Binder recognition of a YqgE/AlgH family protein

A tyrosine on a short helix is the landmark of this site on a YqgE/AlgH family protein from Verrucomicrobiales. Its ring offers a broad nonpolar face, and its backbone can form hydrogen bonds. The binder is a three-helix miniprotein of 63 residues. All structures and outcomes described here are computed predictions, and none has been measured.

Target sequence: MQNSPDSPIHLEGQLLIADPSLREGIFNKSVILLAEHSGEQGAYGLILNHPTGQTVGDLLNSEEFSVLSHIPVHLGGPVGQEHLTFVAFWIDSTNPDPMQQLRFATRISAQDAITRTQQPGTLVRAFTGYSGWTEGQLENELRHQSWIPTLPSADLLAHRHEKNLWGELLRNISPYHQILAEAPDDIYSN

Starting binder sequence: LKKIIKKMKKVAKKESNPKSNLKDAEELKKLFIEAGYKFDDESYKELVEFVKYLKEKYKEKNQ

In silico complex, binder last:
Amino acid sequence: MQNSPDSPIHLEGQLLIADPSLREGIFNKSVILLAEHSGEQGAYGLILNHPTGQTVGDLLNSEEFSVLSHIPVHLGGPVGQEHLTFVAFWIDSTNPDPMQQLRFATRISAQDAITRTQQPGTLVRAFTGYSGWTEGQLENELRHQSWIPTLPSADLLAHRHEKNLWGELLRNISPYHQILAEAPDDIYSN
Amino acid sequence: LKKIIKKMKKVAKKESNPKSNLKDAEELKKLFIEAGYKFDDESYKELVEFVKYLKEKYKEKNQ
């Protein structure tokens, strides 16, 4: 995706696919749900595809939360990794605009998560940490093509796609991006 | 696939301007067609934009 100069960018609710050239650190091959995007005032996101290997049960050893105990915990980003948070996802298929069908509620309480996980068609995810951008930072990274925004689909939020999510989304962007994602890192260096 | 990756590396090192980007896209298109890809006006436009992307990323990573 190419951004025009001077165009406002507002991507709340979209996924940010880490560009294949972003090969370093926690964001390597990441897909981020951009949960809040306050124009140039900052942004808040959660990495969807980096499991910690733990479940909610490993972190909350309480009968009160036993309904949540099997939910896998993902690393949502580098900030605040000591805090466990929950997000509910669902699809409003009655919305005629496919760009608006994904709904989510972030930072819901554990009690709300218990209620929502029992509703048909709702996926509850658990995260430690989050991804944050300060004023102007995300816009600058988009201008430098560090992220490829794309619309979410319900298929891609299911746990069964987790390990392949990044590559599956890139194939939907273009066959060129898929080939580039499989190339060695030296395609971009001297 | 390896031919395409090699060509992408060569293209990335070239200067970016409208005429060279079109020329480089035509060269890549030939390799993609050999690999079984099909093109229409929209997918070719995407390939031209992808050539610009390759050159920009190479420039950002190198001085």

The tyrosine is the target's Tyr176, which forms a largely hydrophobic patch with Ile179 and Leu180. The binder also reaches target loops carrying Asp19, Ser21, His144, Gln145 and Tyr188. Each step edits the reference, the best design so far, and is compared with it.

Step 1. F50I and K57I both fall on the binder's third helix. Phe50 rests against the target's Tyr176, His177 and Leu180, while Lys57 hydrogen-bonds to the backbone of His144 and Gln145 and touches Tyr188. The pair is predicted to weaken binding. No reliable bound arrangement emerges, and the reference stands. Isoleucine has neither the ring's breadth nor the lysine's donor group, so either loss could be responsible.

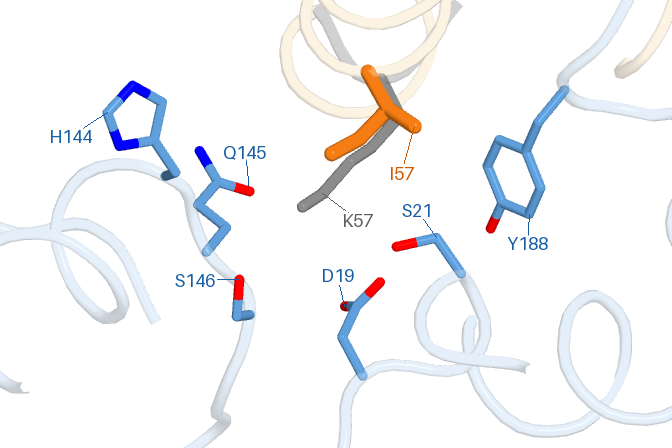
K57I overlaid on the reference pose near target Asp19, His144, Gln145 and Tyr188, with the old side chain gray, the new one orange and target residues blue. Each close-up shows one of several predicted models, with close polar atoms joined by dashes; only those that persist from model to model count as bonds in the text.

Step 2. F32W enlarges a ring on the second helix that meets the target's Tyr176 and Ile179. Y53R replaces a third-helix tyrosine that hydrogen-bonds to the target's Asp19 and touches Leu180. When it comes to this pair, predicted binding gets worse. The variant cannot be placed with confidence and is dropped. Tryptophan may crowd its neighbors, or arginine may be a poor substitute for a ring.

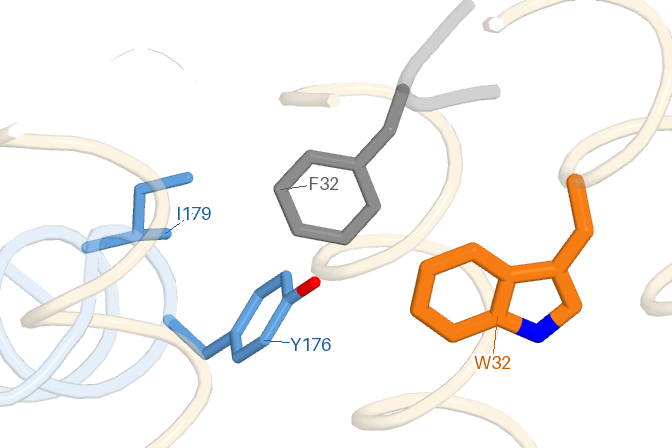
F32W overlaid on the reference pose, beside target Tyr176 and Ile179.

Step 3. M8Y changes a first-helix methionine that touches the target's Ile179. With this edit introduced, the computed affinity rises. The new tyrosine lies against Tyr176, Ile179 and Leu180 and hydrogen-bonds to the backbone of Tyr176. The likely advantage is that one rigid side chain both covers the hydrophobic patch and supplies a polar partner for the main chain. The variant becomes the reference.

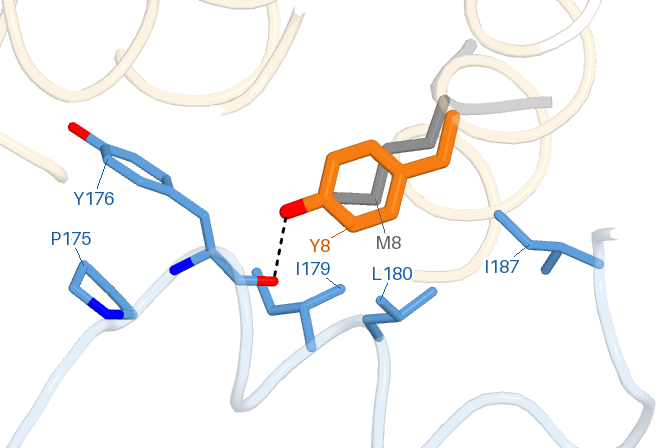
M8Y among target Tyr176, Ile179 and Leu180.

Step 4. S20A and D41E alter the binder's second and third helices, at residues with no lasting target contact. With these edits, the binder is expected to bind far less avidly. It has no dependable pose, and the reference is kept. The contacts offer no explanation, though an effect on the binder's own fold is possible.

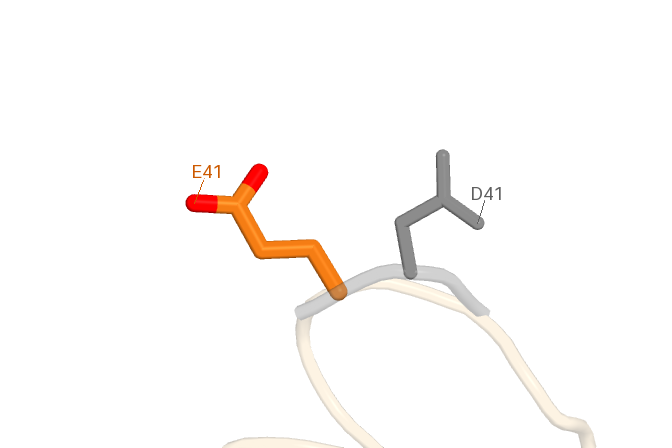
D41E overlaid on the reference pose, with no target residue close enough to draw.

Step 5. E60L and K61L change the end of the third helix. Glu60 touches the target's His144, while Lys61 forms a salt bridge with Asp186, hydrogen-bonds to the backbone of Ser21 and leans on Tyr188. The pair is predicted to improve binding. Leu60 meets both His144 and Gln145, and Leu61 keeps only the Tyr188 contact. The binder's Asn62 also loses its hydrogen bond to Tyr188, and Tyr53 lies less closely against Asp19. Nonpolar burial may outweigh exposed polar bonds, which compete with water. Both edits enter the reference, their shares of the gain unknown.

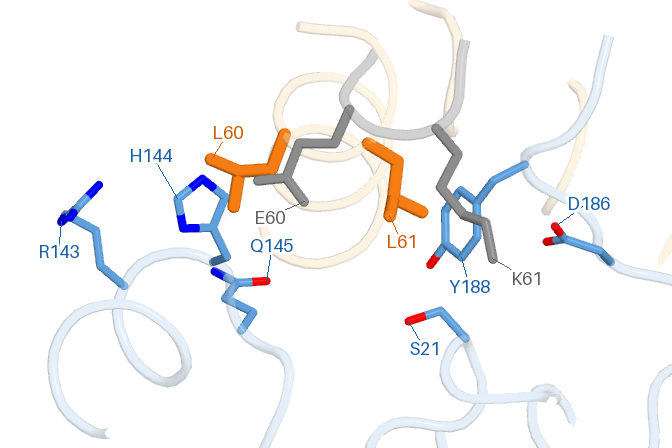
E60L and K61L near target Ser21, His144, Gln145, Asp186 and Tyr188.

Step 6. S16N, in a loop, and L22E, on the second helix, change binder residues with no persistent target contact. S43M changes a third-helix residue whose backbone hydrogen-bonds to the target's Tyr176. For this trio, modelled binding gets better. Met43 retains the bond, Asn16 and Glu22 stay clear of the target, and the binder's Ile5 gains contact with Ile179. The contacts do not single out a cause. All three edits pass into the reference.

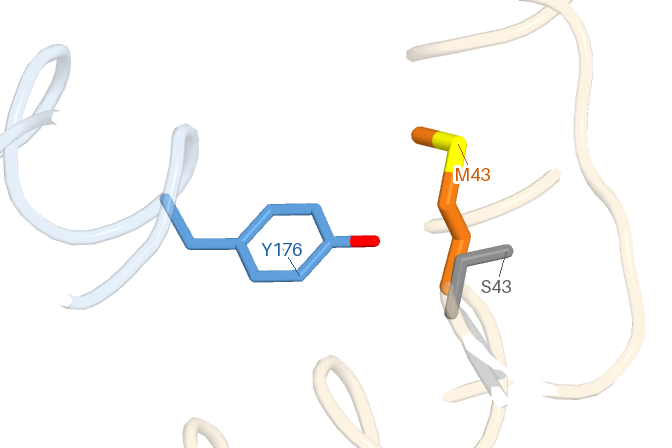
S43M beside target Tyr176.

Step 7. F32L replaces the binder ring that spans the target's Tyr176 and Ile179. With leucine introduced, the predicted affinity falls. Leu32 reaches only Tyr176, and although the binder's Tyr37 now meets Ile179, Ile5 loses it. The smaller side chain appears unable to bridge the two target residues. The reference keeps Phe32.

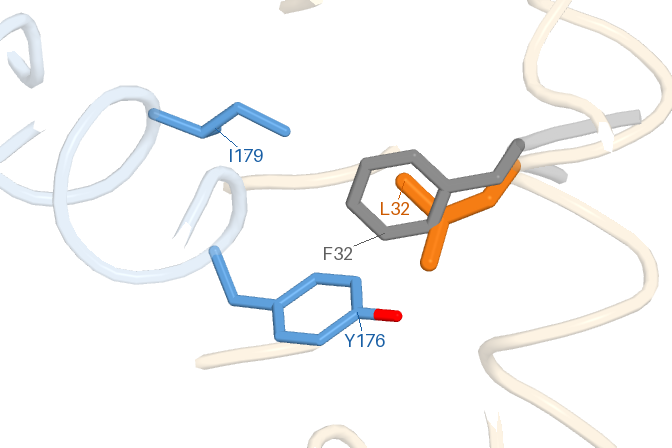
F32L beside target Tyr176 and Ile179.

Step 8. F32L returns with N17S, in a loop, and D41E. Of the old residues, only Phe32 steadily touches the target, at Tyr176 and Ile179. With these edits, the binder is expected to bind less avidly. The rearrangement around Ile179 recurs, the binder's Leu54 loses the target's Tyr188, and Ser17 and Glu41 form no lasting contacts. F32L could account for the decline, since it is unfavorable alone. None of the edits is kept.

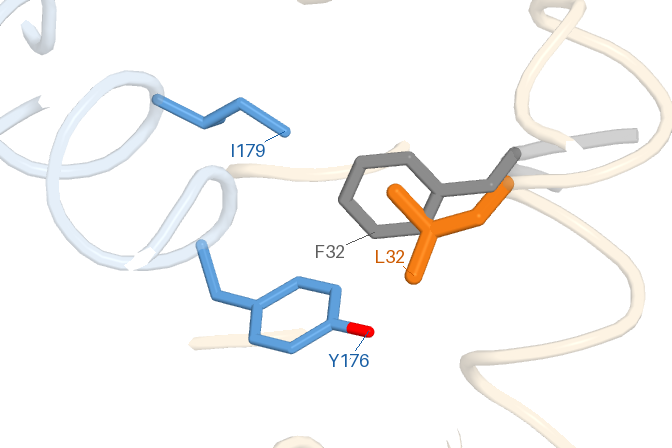
F32L in the three-edit variant, with target Tyr176 and Ile179.

Step 9. M43S restores serine at the binder's backbone link to the target's Tyr176. Y53V removes a ring that lies against the target's His177 and Leu180 and hydrogen-bonds to Asp19. The pair is predicted to weaken binding greatly. Ser43 preserves the backbone bond, but Val53 only grazes Gln145. New hydrogen bonds from the binder's Tyr58 and Asn62 to the target's tail do not compensate. Loss of the tyrosine is the likelier cause, though M43S may contribute. The reference is unchanged.

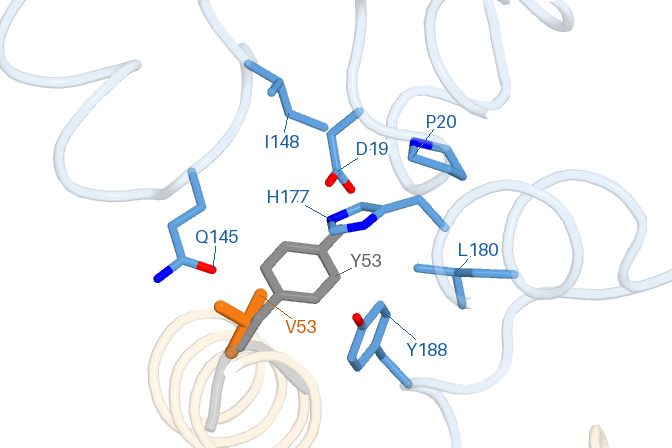
Y53V among target Asp19, Gln145, His177 and Leu180.

Step 10. L1M changes the binder's first residue, which brushes the target's Ile179 and Glu182. K23E changes a second-helix residue without steady contact, and M43D puts a charge at the backbone link to Tyr176. When it comes to these edits, computed binding gets worse. Met1 settles on Ile179 as Ile5 leaves it, Asp43 keeps the bond, and the binder's Glu46 meets Ser174 and Tyr176. Added negative charge may suit this acidic target poorly, but the contacts do not settle the matter. The variant is set aside.

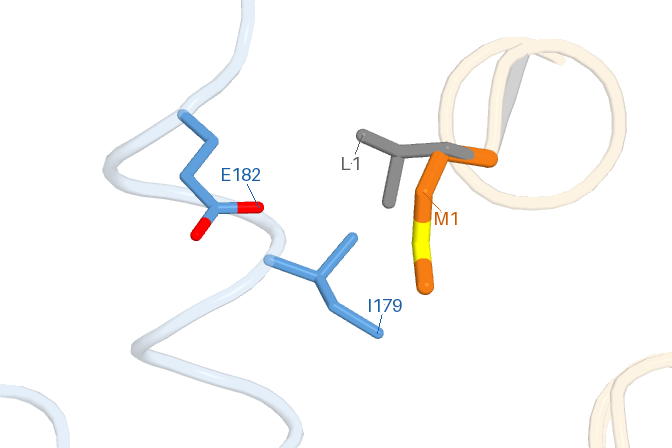
L1M beside target Ile179 and Glu182.

Step 11. L1W enlarges the same lightly engaged first residue, and Y53V again removes the binder's link to the target's Asp19, His177 and Leu180. With both introduced, the predicted affinity falls sharply. Trp1 spreads over Gln178, Ile179 and Glu182, while Val53 touches only Gln145. The binder's Ala12 loses Tyr188, and Leu60 loses Gln145. Two large declines now share Y53V, which suggests that valine cannot replace the ring and hydroxyl. The reference stands.

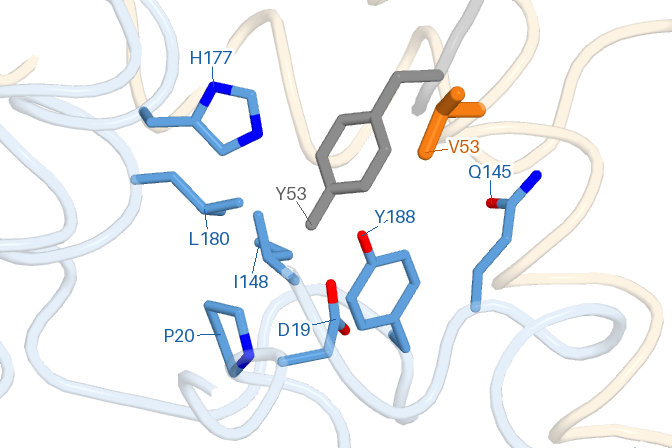
Y53V in the variant with L1W, near target Asp19, Gln145, His177 and Leu180.

Step 12. Y8L, K9D and L47F are made together. The binder's Tyr8 covers the hydrophobic patch and bonds to Tyr176, Lys9 touches the target's Ile187 and hydrogen-bonds to the backbone of Ser189, and Leu47 abuts Tyr176. With these edits, the binder is expected to bind much less avidly. No trustworthy complex results, and the edits are discarded. Lost hydrogen bonds at positions 8 and 9, or crowding at 47, are all plausible causes.

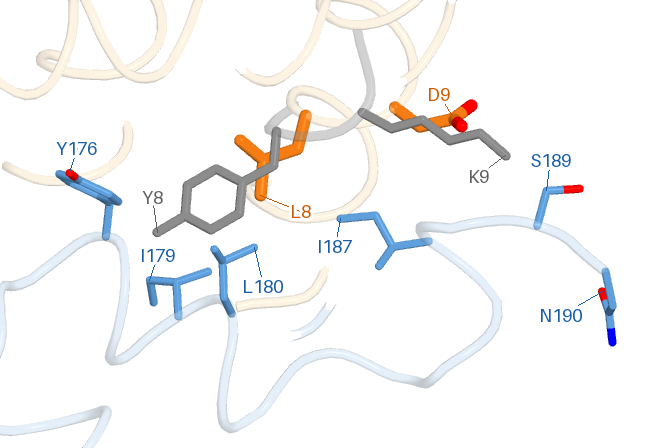
Y8L and K9D near target Tyr176, Ile179, Leu180, Ile187 and Ser189.

Step 13. L1F puts a ring at the binder's tip, near the target's Ile179 and Glu182. K57D reverses the charge of a lysine that now forms a salt bridge with the target's Asp19, hydrogen-bonds to Ser21 and the backbone of His144 and Gln145, and touches Tyr188. The pair is predicted to weaken binding severely. Phe1 meets Ile179, and Asp57 hydrogen-bonds to Gln145 and Tyr188 but sits close to Asp19. Trading attraction for repulsion probably dominates, although the edit is not isolated. The reference is retained.

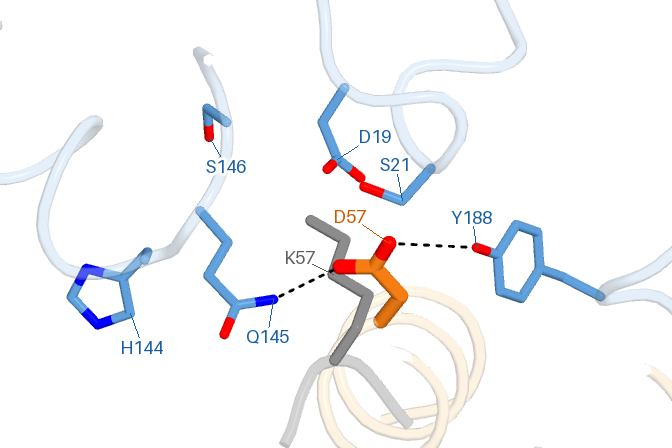
K57D among target Asp19, Ser21, His144, Gln145 and Tyr188.

Step 14. Y8K replaces the binder tyrosine on the target's Tyr176, Ile179 and Leu180. E46F changes a third-helix glutamate that just skims Pro175 and Tyr176. For this pair, modelled binding gets far worse. The binder's position becomes uncertain, and neither edit is kept. Burying a charge in the hydrophobic patch is probably costly, and the added phenylalanine may also interfere.

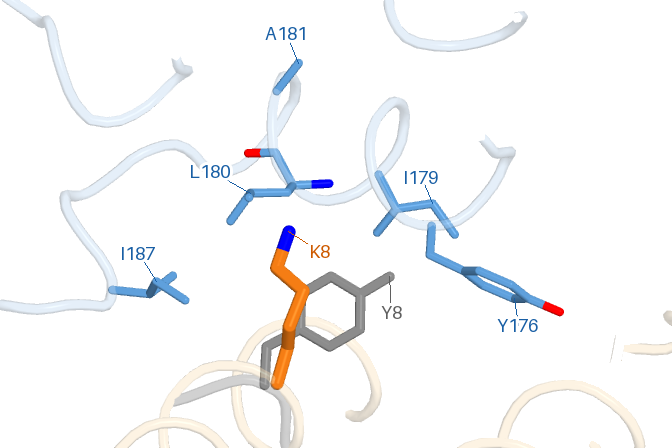
Y8K overlaid on the reference pose, near target Tyr176, Ile179 and Leu180.

Step 15. Y8R places arginine at that same patch, and K9E reverses the charge of the binder lysine that engages the target's Ile187 and Ser189. With these edits introduced, the computed affinity drops steeply. The prediction gives no firm pose, and the reference holds. Arginine is flat at its tip but charged, and glutamate cannot donate lysine's hydrogen bond, so both may contribute.

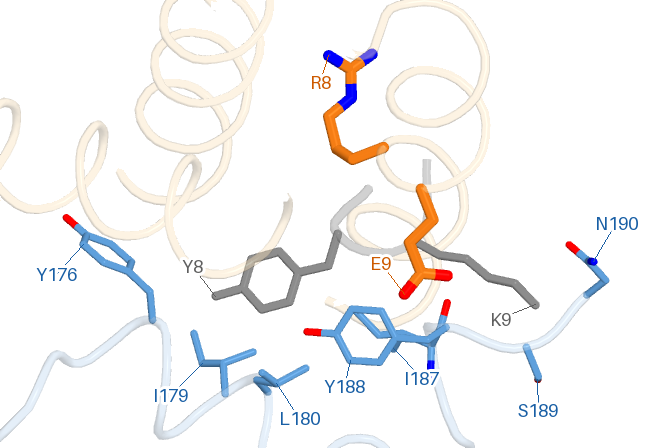
Y8R and K9E overlaid on the reference pose, near target Tyr176, Leu180, Ile187 and Ser189.

Step 16. Y8W and F32W enlarge two binder rings that both touch the target's Tyr176 and Ile179. With this pair, the binder is expected to bind far less avidly. No credible bound arrangement is found, and the variant is dropped. Two indoles may overfill the shared space, and Trp8 lacks the hydroxyl of tyrosine. Aromatic character alone appears insufficient.

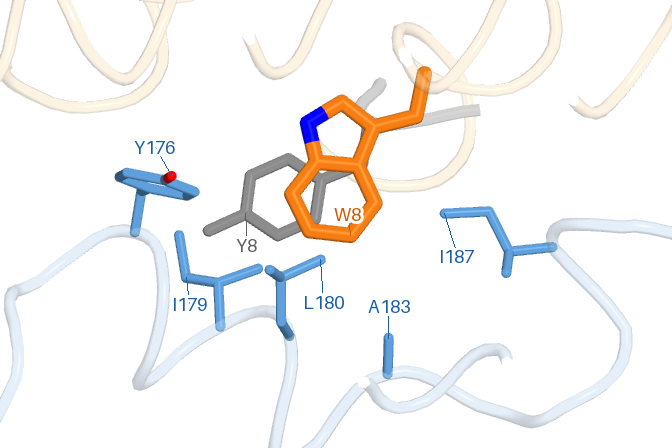
Y8W near target Tyr176, Ile179 and Leu180.

The best design overall is the reference from step 6, carrying M8Y, S16N, L22E, S43M, E60L and K61L. Its interface is modelled with confidence, and it is predicted to bind far better than the starting binder.

Final binder sequence: LKKIIKKYKKVAKKENNPKSNEKDAEELKKLFIEAGYKFDDEMYKELVEFVKYLKEKYKLLNQ

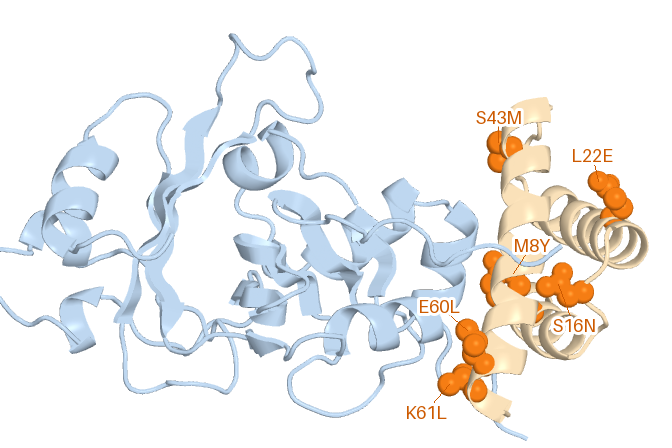
The final complex, with the target pale blue, the binder pale orange and side chains that differ from the start as orange spheres.

The predictions favor a binder that surrounds the target's Tyr176, Ile179 and Leu180 with well-fitted nonpolar side chains. Single edits support tyrosine at binder position 8, for its ring and hydrogen bond, and phenylalanine over leucine at 32. Phe50 and Leu47 complete the packing, and the backbone of position 43 bonds to Tyr176 with every side chain tried.

Combined edits suggest keeping Tyr53 and Lys57, a donor and a positive charge facing the target's Asp19, and Lys9 beside Ile187 and Ser189. Leucines at 60 and 61 are favored as a pair against the target's His144, Gln145 and Tyr188. The predictions disfavor variants with a charge or leucine at position 8, tryptophan at 8 or 32, valine at 53, or an acid at 9 or 57, though each was tried only alongside other edits. Extra bulk at position 1 adds contact without rescuing any variant.